Client: The target is a bacterial DUF2383 domain-containing protein, or possibly one domain of it: MEPLTKDLLAAAERQWEAHGSDSYNLTLQVEAARMEKVVYDMVVRSGKIAAMKRNGQDIPPEHAEDYSISGLFHLLRQELRLMEKGADGTPDALAEVFARFDPQTGRLDRYRRTTIKNRFLRLQVLKYEVGATASND

The starting antibody Fv, with heavy (HC) and light (LC) chains each numbered sequentially, is: VH: QVQLKESGPGLVAPSQSLSITCTVSGFSLSYYSVNWVRQPPGKGLEWLGMIGKNGYTSYNSALKSRLSISKDNSKSQVFLKMNSLHTDDTARYYCARLLDLEKHYWGQGTTLTVSS VL: DIQMTQSPASLSASVGETVTITCRASGNINGYVAWYQQKQGKSPQLLVYYADSLADGVPSRFSGSGSGTQYSLKINSLQPEDFGSYYCQHLYDTPWTFGGGTKLEIK

This is the structural model for those sequences.
């Protein structure tokens, strides 16, 4: 992993726009302070989450954050914005953030935020498969 | 490779000031905070303070009036200054990267003796 | 400021025994505890982070546990190389205080 910067994020997003897919299956692990670890399984078709599971149980996609690849780029942009605008000595301003992007597609592979006051976040792609039509899970 | 190395005067008289330099390599001070920790001979670890990636500082409350942490990002150096030294300030002084919960890096430490 | 009370201050045990070291925080630290091993003359080495996660390369005989204000480090099947000092540290909010330490001696 390397420090997440605006330039790194922009380069990865340009690569995703050039070489990514609008249809894929994604398994994402989310770990945050004060919360149990959660695994999301997502079926993304035409750029939208068509089906979603949380820890193996079907949920409506609107009951969770948009954890599609495009949604993850938006989330990381918001993370950087919060760090930039955070007041001195706050968890946002003191955060150390790291990411790894897939070199072929530009998609997020792993993200880690560490800071004070129990504000850590860890995102990890467990599985990414370019999918056919909705016949895939 | 991530490394931190402390250097200081070794021996200082009481009432004088201490200056210790932490020289870092393998990472940028623009993205990482650095901590100072000391250990008196035969005793436990004591956190002294930190400097954040943006220059924000936080100090041990009992020592705050005597401590100053600063850095020079272009030289990859972090500085610890302590005023009004006592013999009780005799210790091994470490710099360390601690905010990343999964990966901690410590310098080897440098010994300071405060004696007449 | 949150203080860490570590016990025992010293401990003597035989190879093959199981030992437990405890830390109590004066306020809730939500699992933001690190455990260190320190050999004499060496820098501290991270054993456990976030209360119960093993650092890379740490033997599985080490384990951390706890929540809220109460935390423990357990060493199963004690080995000769485990002697030394052990420290807890909270990493919740600054100041990042350490426990007083535990000196572990092998009989």
């Amino acid at each position: 992993m390397e420090p997440l910067t605006k330039d790194l994020l922009a380069a990865a997003e340009r690569q995703w726009e050039a070489h990514g897919s609008d249809s894929y299956n994604l398994t994402l692990q989310v770990e945050a302070a004060r919360m149990e670890k959660v695994v999301y399984d997502m079926v993304v078709r035409s750029g939208k989450i068509a089906a979603m599971k949380r820890n193996g149980q079907d949920i409506p996609p609107e009951h969770a954050e948009d954890y599609s690849i495009s949604g993850l780029f938006h989330l990381l942009r918001q993370e950087l914005r919060l760090m930039e605008k955070g007041a001195d000595g706050t968890p946002d301003a003191l955060a150390e953030v790291f990411a790894r992007f897939d070199p072929q597609t530009g998609r997020l592979d792993r993200y880690r935020r560490t800071t004070i006051k129990n504000r850590f976040l860890r995102l990890q792609v467990l599985k990414y498969e370019v999918g056919a039509t909705a016949s895939n899970d | 490779q991530v490394q931190l190395k402390e250097s200081g005067p070794g021996l200082v008289a009481p009432s004088q000031s201490l200056s210790i330099t932490c020289t870092v390599s393998g990472f940028s001070l623009s993205y990482y905070s650095v901590n100072w920790v000391r250990q008196p001979p035969g005793k436990g670890l004591e956190w002294l303070g930190m400097i954040g990636k943006n220059g924000y500082t936080s100090y041990n409350s009992a020592l705050k009036s005597r401590l100053s942490i600063s850095k020079d990002n272009s030289k990859s150096q972090v500085f610890l200054k302590m005023n009004s030294l006592h013999t009780d300030d005799t210790a091994r002084y470490y710099c360390a990267r601690l905010l990343d919960l999964e990966k901690h890096y410590w310098g080897q430490g440098t010994t300071l003796t405060v004696s007449s | 400021d949150i203080q860490m009370t570590q016990s025992p201050a010293s401990l003597s045990a035989s190879v093959g025994e199981t030992v437990t070291i405890t830390c109590r925080a004066s306020g809730n630290i939500n699992g933001y505890v690190a455990w260190y091993q320190q050999k004499q003359g060496k820098s501290p080495q991270l054993l456990v982070y976030y209360a119960d996660s093993l650092a890379d390369g740490v033997p599985s005989r080490f384990s951390g546990s706890g929540s809220g204000t109460q935390y423990s480090l357990k060493i199963n099947s004690l080995q000769p190389e485990d002697f030394g000092s052990y420290y807890c540290q909270h990493l919740y909010d600054t100041p990042w205080t350490f426990g007083g330490g535990t000196k572990l001696e092998i009989k």

Where does it sit?

Consultant: The HC meets target strand residues Pro3, Glu96, Phe98, Arg112 and Arg122, along with the region around Leu94. The LC lies against the loop carrying Lys117, Asn118 and Phe120. All structures here are predicted, and every effect on binding is a computed judgment of the modelled interface, not a measurement.

Client: What about LC Asn30Tyr with LC Tyr32Gln? Asn30 rests against target Asn118, and Tyr32 against Asn118 and Phe120.

Consultant: That design scores far below the start, with no reliable placement on the target. Losing the ring beside Phe120 may cost something in this setting, but the pair cannot show which mutation matters.

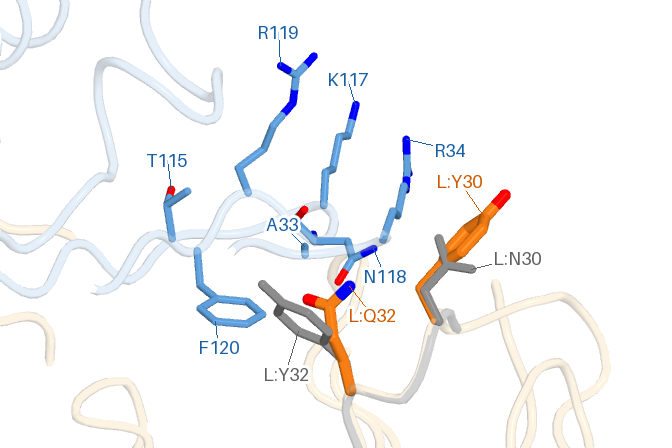
LC Asn30Tyr and Tyr32Gln are overlaid on the earlier pose near Arg34, Asn118 and Phe120, with old side chains gray, new ones orange and target residues blue. Throughout, dashed lines are the polar contacts of just the one model drawn; the text follows the consensus of the predictions, so the two can differ.

Client: And HC Asp100Gln? The aspartate, in CDR-H3, forms a salt bridge with target Arg112.

Consultant: It is expected to reduce affinity sharply, and the model settles on no clear pose. Glutamine is longer and neutral, so the lost charge pairing is the likely cause.

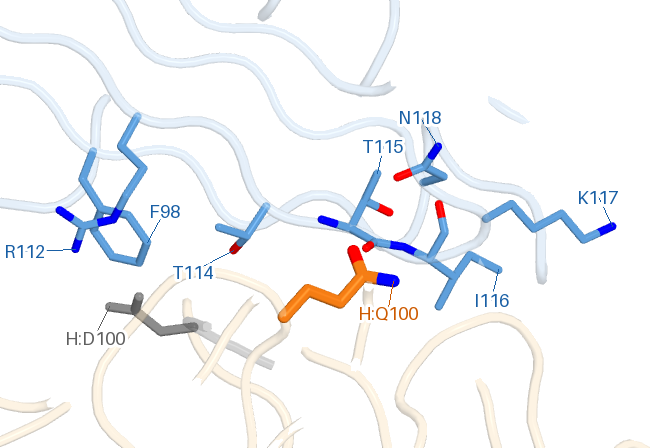
HC Asp100Gln is overlaid on the earlier pose near target Phe98 and Arg112.

Client: How does LC Tyr32Trp fare, enlarging the ring against target Asn118 and Phe120?

Consultant: It scores level with the start and is not kept. Tryptophan covers the same residues. LC Asn30 gains contacts with target Arg34 and Asn118, but LC Tyr92 loses its hydrogen bond to Arg34, and HC Asp100 comes near the like-charged target Glu96. These changes may cancel.

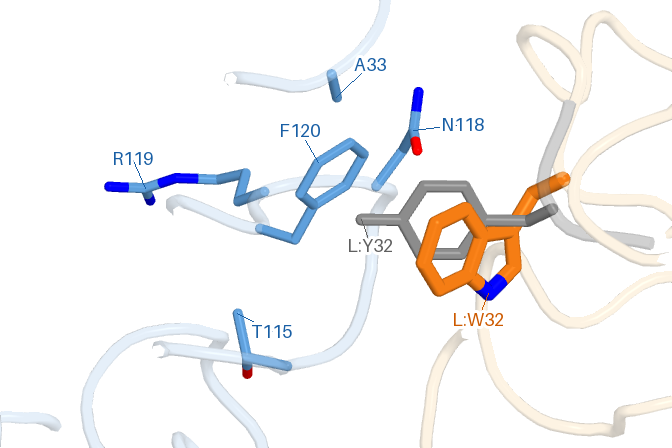
LC Tyr32Trp is shown beside target Asn118 and Phe120.

Client: Suppose LC Asn30Tyr comes alone, replacing the side chain that touches target Asn118?

Consultant: Predicted affinity is essentially unchanged, so the start remains the current lead. The tyrosine leans on target Arg34 instead, apparently an even trade. That points to Tyr32Gln, alone or in combination, as the earlier pair's problem.

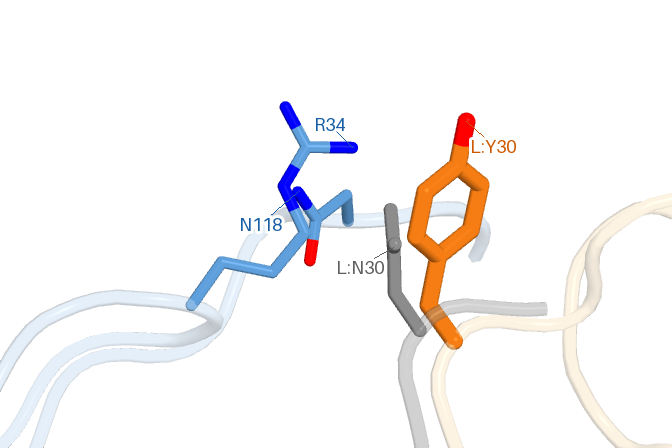
LC Asn30Tyr is shown with target Arg34 and Asn118.

Client: Take HC Tyr32Lys, Gly52Phe and Asp100Gln together. On the target, Tyr32 contacts Pro3 and Phe98, Gly52 grazes Leu94, and Asp100 pairs with Arg112.

Consultant: This is far inferior by the score, without a dependable pose. Asp100Gln does as much alone, so we learn little about the other mutations.

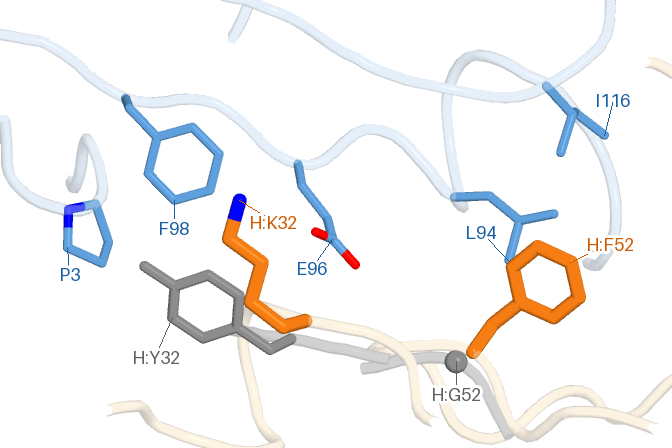
HC Tyr32Lys and Gly52Phe are overlaid on the earlier pose near target Pro3, Leu94 and Phe98.

Client: What of HC Ser33Ala with HC Asn54Arg? Ser33 hydrogen-bonds to target Glu96 through both backbone and side chain, while Asn54 only brushes target Ala93.

Consultant: The design falls far below the current lead in score, and its placement is uncertain. Alanine lacks the hydroxyl that holds Glu96, a plausible cause, though the bulky arginine could also contribute.

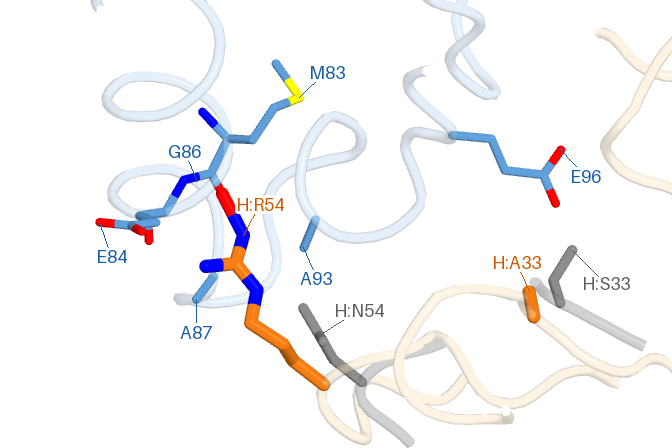
HC Ser33Ala and Asn54Arg are shown with target Met83, Ala93 and Glu96.

Client: And HC Glu102Leu, at the salt bridge to target Arg122?

Consultant: Expect a large reduction in affinity; no convincing complex emerges. Leucine cannot balance arginine's charge, which suggests this patch wants another acid alongside HC Asp100.

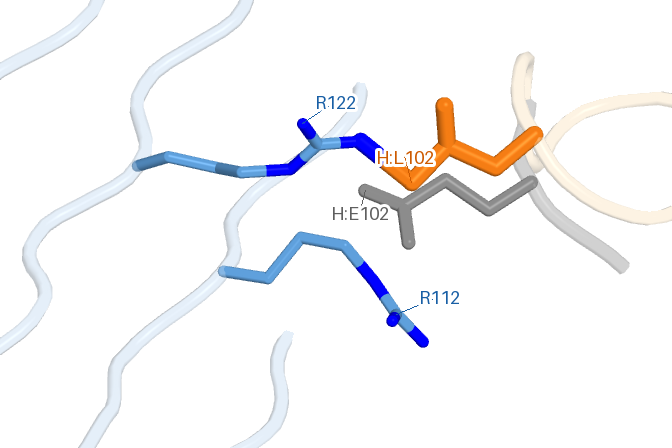
HC Glu102Leu is shown with target Arg112 and Arg122.

Client: What if LC Trp96Phe joins LC Asn30Tyr and Tyr32Gln? Trp96, in CDR-L3, hardly reaches target Ile116, and the other original residues touch Asn118, with Tyr32 also on Phe120.

Consultant: This scores far above the start and becomes the current lead. Phe96 sits against Ile116, Gln32 hydrogen-bonds to the backbone of target Thr115 and Asn118, and Tyr30 covers Arg34 and Asn118. LC Tyr50 gains a hydrogen bond to Asn118, although LC Tyr92 loses its bond to Arg34 and HC Tyr56 leaves Leu94.

Only Trp96Phe separates this from the first design, so it is decisive in this combination. Perhaps the smaller ring lets the target loop settle where glutamine can reach its backbone.

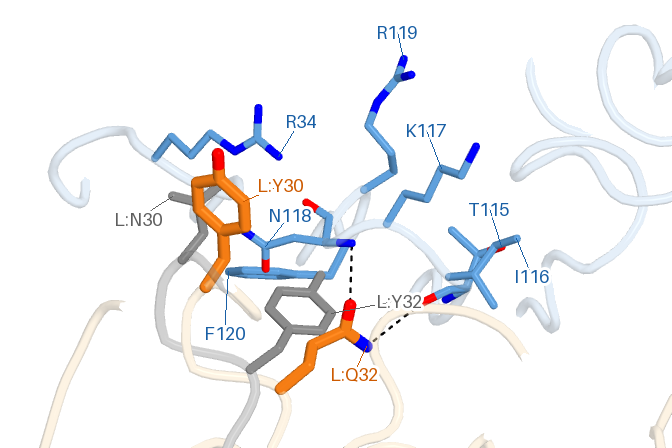
LC Asn30Tyr and Tyr32Gln are shown with target Arg34, Thr115 and Asn118.

Client: From there, how about LC Asp93Tyr and Phe96Tyr? Asp93 makes a salt bridge with target Lys117, and Phe96 contacts Ile116.

Consultant: By the score it is much inferior, and the pose is unresolved. One mutation removes a charge pair and the other may put a hydroxyl against a hydrophobic side chain; either could be responsible.

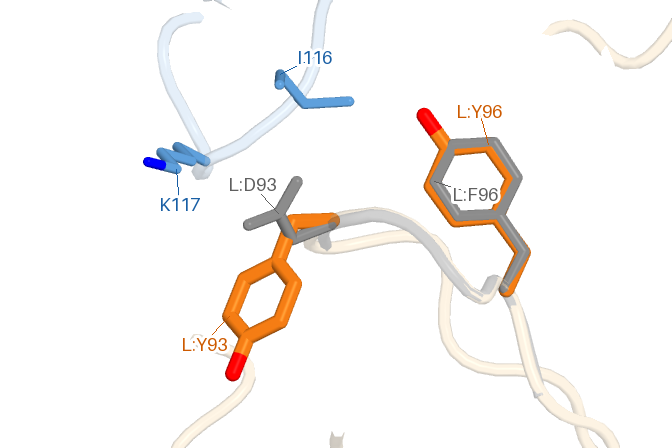
LC Asp93Tyr and Phe96Tyr are overlaid on the earlier pose beside target Ile116 and Lys117.

Client: Consider HC Leu99Ala with LC Tyr92Ala. Leu99 lies against target Glu96 and Thr115. Tyr92 covers Lys117 and Asn118 and bonds backbone to backbone with Lys117.

Consultant: That is expected to reduce affinity greatly. The binder shifts: Ala99 retains only Glu96, Ala92 bonds to the Asn118 backbone instead, and HC Glu102 loses target Arg122. The larger side chains probably help hold the binder in register, though their roles are not separated.

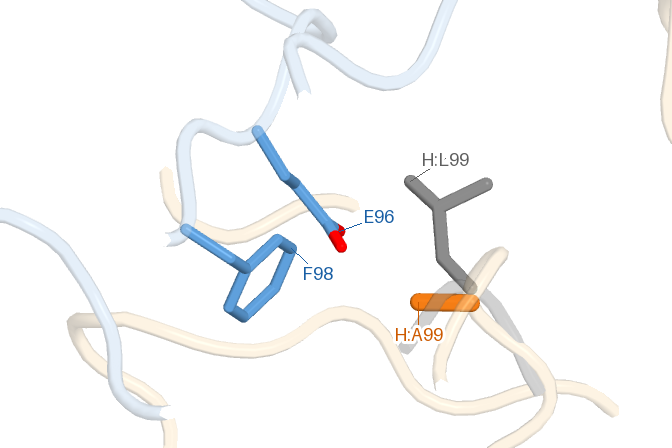
HC Leu99Ala is shown near target Glu96 and Phe98, with the old binder overlaid on the new pose.

Client: What does HC Leu101Ser do? The leucine presses on target Thr114.

Consultant: It is superior by the score and becomes the current lead. Serine scarcely touches Thr114, while HC Tyr56 regains target Leu94. A small polar residue may let CDR-H3 sit more comfortably in this charged area, but the contacts do not settle it.

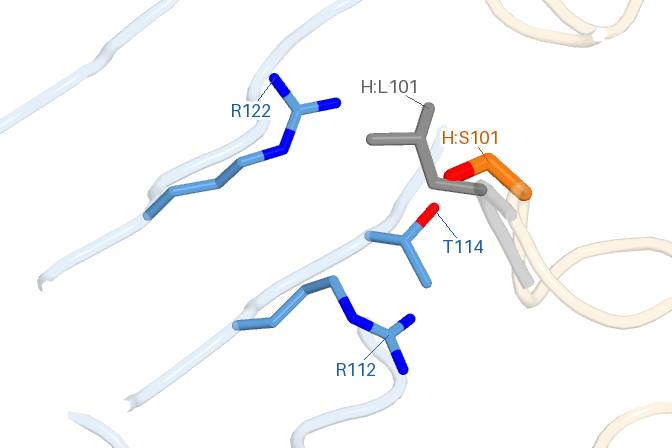
HC Leu101Ser is shown with target Arg112, Thr114 and Arg122.

Client: How about HC Asp100Asn with LC Gln32Phe? Asp100 now engages target Glu96, Phe98 and Arg112, and Gln32 bonds to the Thr115 and Asn118 backbone.

Consultant: The pair scores well below the current lead, a large drop. Asn100 makes only glancing contacts, and Phe32 rests on Asn118 without those hydrogen bonds. HC Leu99 also loses a backbone bond to target Thr114, and HC Glu102 a salt bridge to Arg110. The result fits a need for charge at HC 100, but both mutations remove polar interactions.

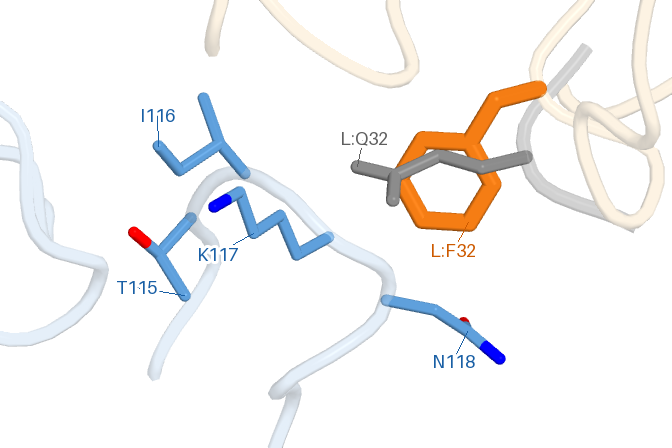
LC Gln32Phe is shown beside target Thr115 and Asn118.

Client: And HC His104Val with LC Gly31Lys? Neither original residue has a lasting contact with the target.

Consultant: Together they are expected to enhance affinity, and both enter the current lead. The new residues make no steady contact either. HC Asp100 picks up target Thr114, while HC Glu102 loses Arg110. An indirect effect on loop shape is possible, but the contacts do not explain the gain.

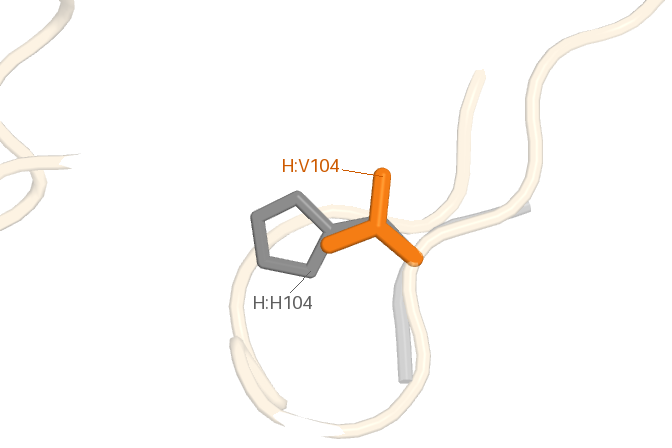
HC His104Val is shown, with no target residue near enough to draw.

Client: What happens with HC Tyr32Lys, Tyr56Glu and Leu99Thr? On the target, Tyr32 touches Pro3, Glu96 and Phe98; Tyr56 touches Asp88, Gly89 and Leu94; and Leu99 meets Glu96, Thr114 and Thr115.

Consultant: It is far inferior by the score, with no trustworthy pose. Each mutation gives up packing surface, and the glutamate may be repelled by Asp88. No single one can be blamed.

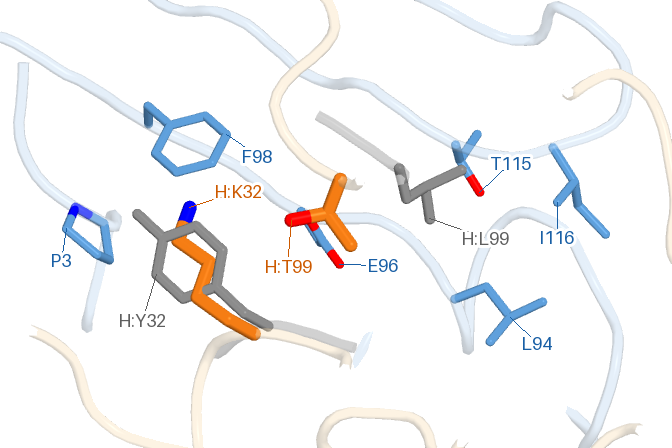
HC Tyr32Lys and Leu99Thr are overlaid on the earlier pose near target Pro3, Glu96, Phe98 and Thr115.

Client: Take HC Met50Ile with LC Tyr50Leu and Tyr92Lys. Met50 skims target Leu94, Tyr50 bonds to Asn118 and contacts Phe120, and Tyr92 covers Lys117 and Asn118.

Consultant: The prediction is a steep reduction in affinity. Ile50 does reach Leu94, but Leu50 merely grazes target Arg122, and Lys92 keeps only the backbone bond to Lys117. Removing both rings from this loop likely outweighs the added contact.

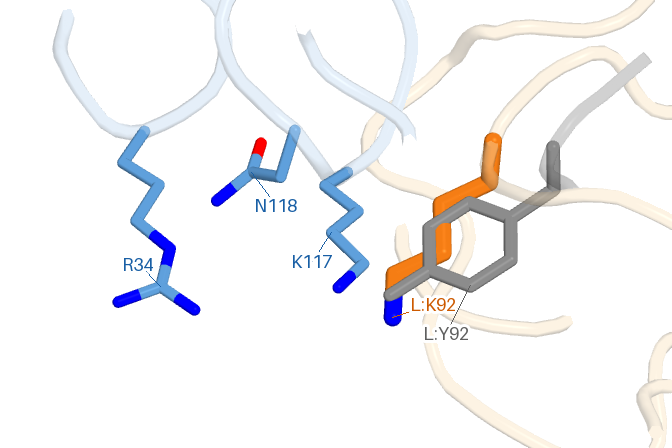
LC Tyr92Lys is shown with target Arg34, Lys117 and Asn118.

Client: And HC Tyr31Leu with HC Gly52His? Tyr31 lies over target Pro3 and Thr5, and Gly52 is just within reach of Leu94.

Consultant: It scores below the current lead. Leu31 keeps only Pro3. His52 contacts Leu94 and bonds to its backbone, but HC Lys53 loses its bond to target Ala93, and HC Leu99 loses Thr115 and its backbone bond to Thr114. The added bulk may displace neighbours, or the missing ring may matter more.

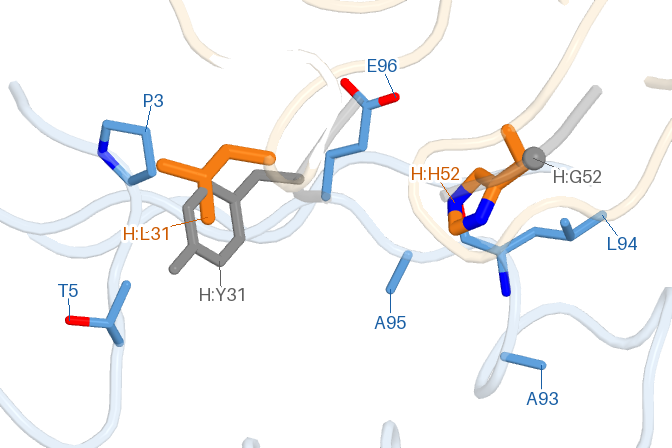
HC Tyr31Leu and Gly52His are shown with target Pro3, Thr5 and Leu94.

Client: Which design comes out best overall?

Consultant: The one carrying HC Leu101Ser and His104Val with LC Asn30Tyr, Gly31Lys, Tyr32Gln and Trp96Phe. It scores far above the start, and its interface is confidently predicted.

Its sequence is: VH: QVQLKESGPGLVAPSQSLSITCTVSGFSLSYYSVNWVRQPPGKGLEWLGMIGKNGYTSYNSALKSRLSISKDNSKSQVFLKMNSLHTDDTARYYCARLLDSEKVYWGQGTTLTVSS VL: DIQMTQSPASLSASVGETVTITCRASGNIYKQVAWYQQKQGKSPQLLVYYADSLADGVPSRFSGSGSGTQYSLKINSLQPEDFGSYYCQHLYDTPFTFGGGTKLEIK

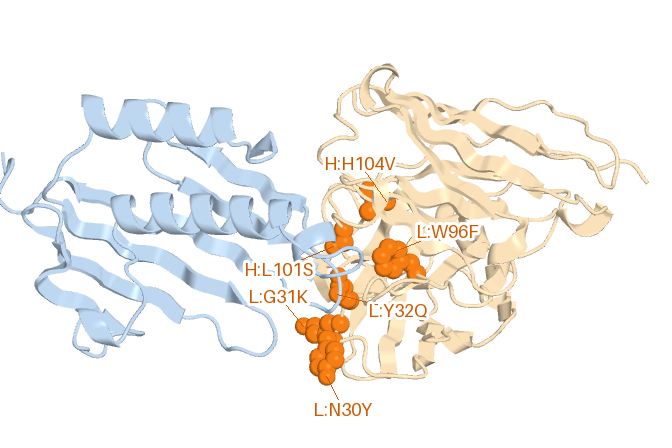
The whole final complex shows the target in pale blue, the binder in pale orange and the side chains changed from the start as orange spheres.

Client: So what does this target want?

Consultant: The predictions favor acids at HC 100 and 102, facing target Arg112 and Arg122, with a small polar serine between them. Neutralizing either acid is among the clearest things to avoid.

Along the target loop from Thr115 to Phe120, they favor LC Phe96 against Ile116, combined with Gln32 bonding to the backbone and Tyr30 beside Arg34. Avoid that Tyr30 and Gln32 pair with tryptophan at LC 96.

Evidence from combined mutations is less certain, but it favors keeping HC Ser33 for target Glu96, HC Leu99 against Thr115, and LC Asp93 near Lys117. It also favors tyrosines at HC 31 and 32 around Pro3, HC 56 near Leu94, and LC 50 and 92 around Asn118. Be wary of stripping those rings or adding bulk at HC 52, since a new local contact can come with losses elsewhere.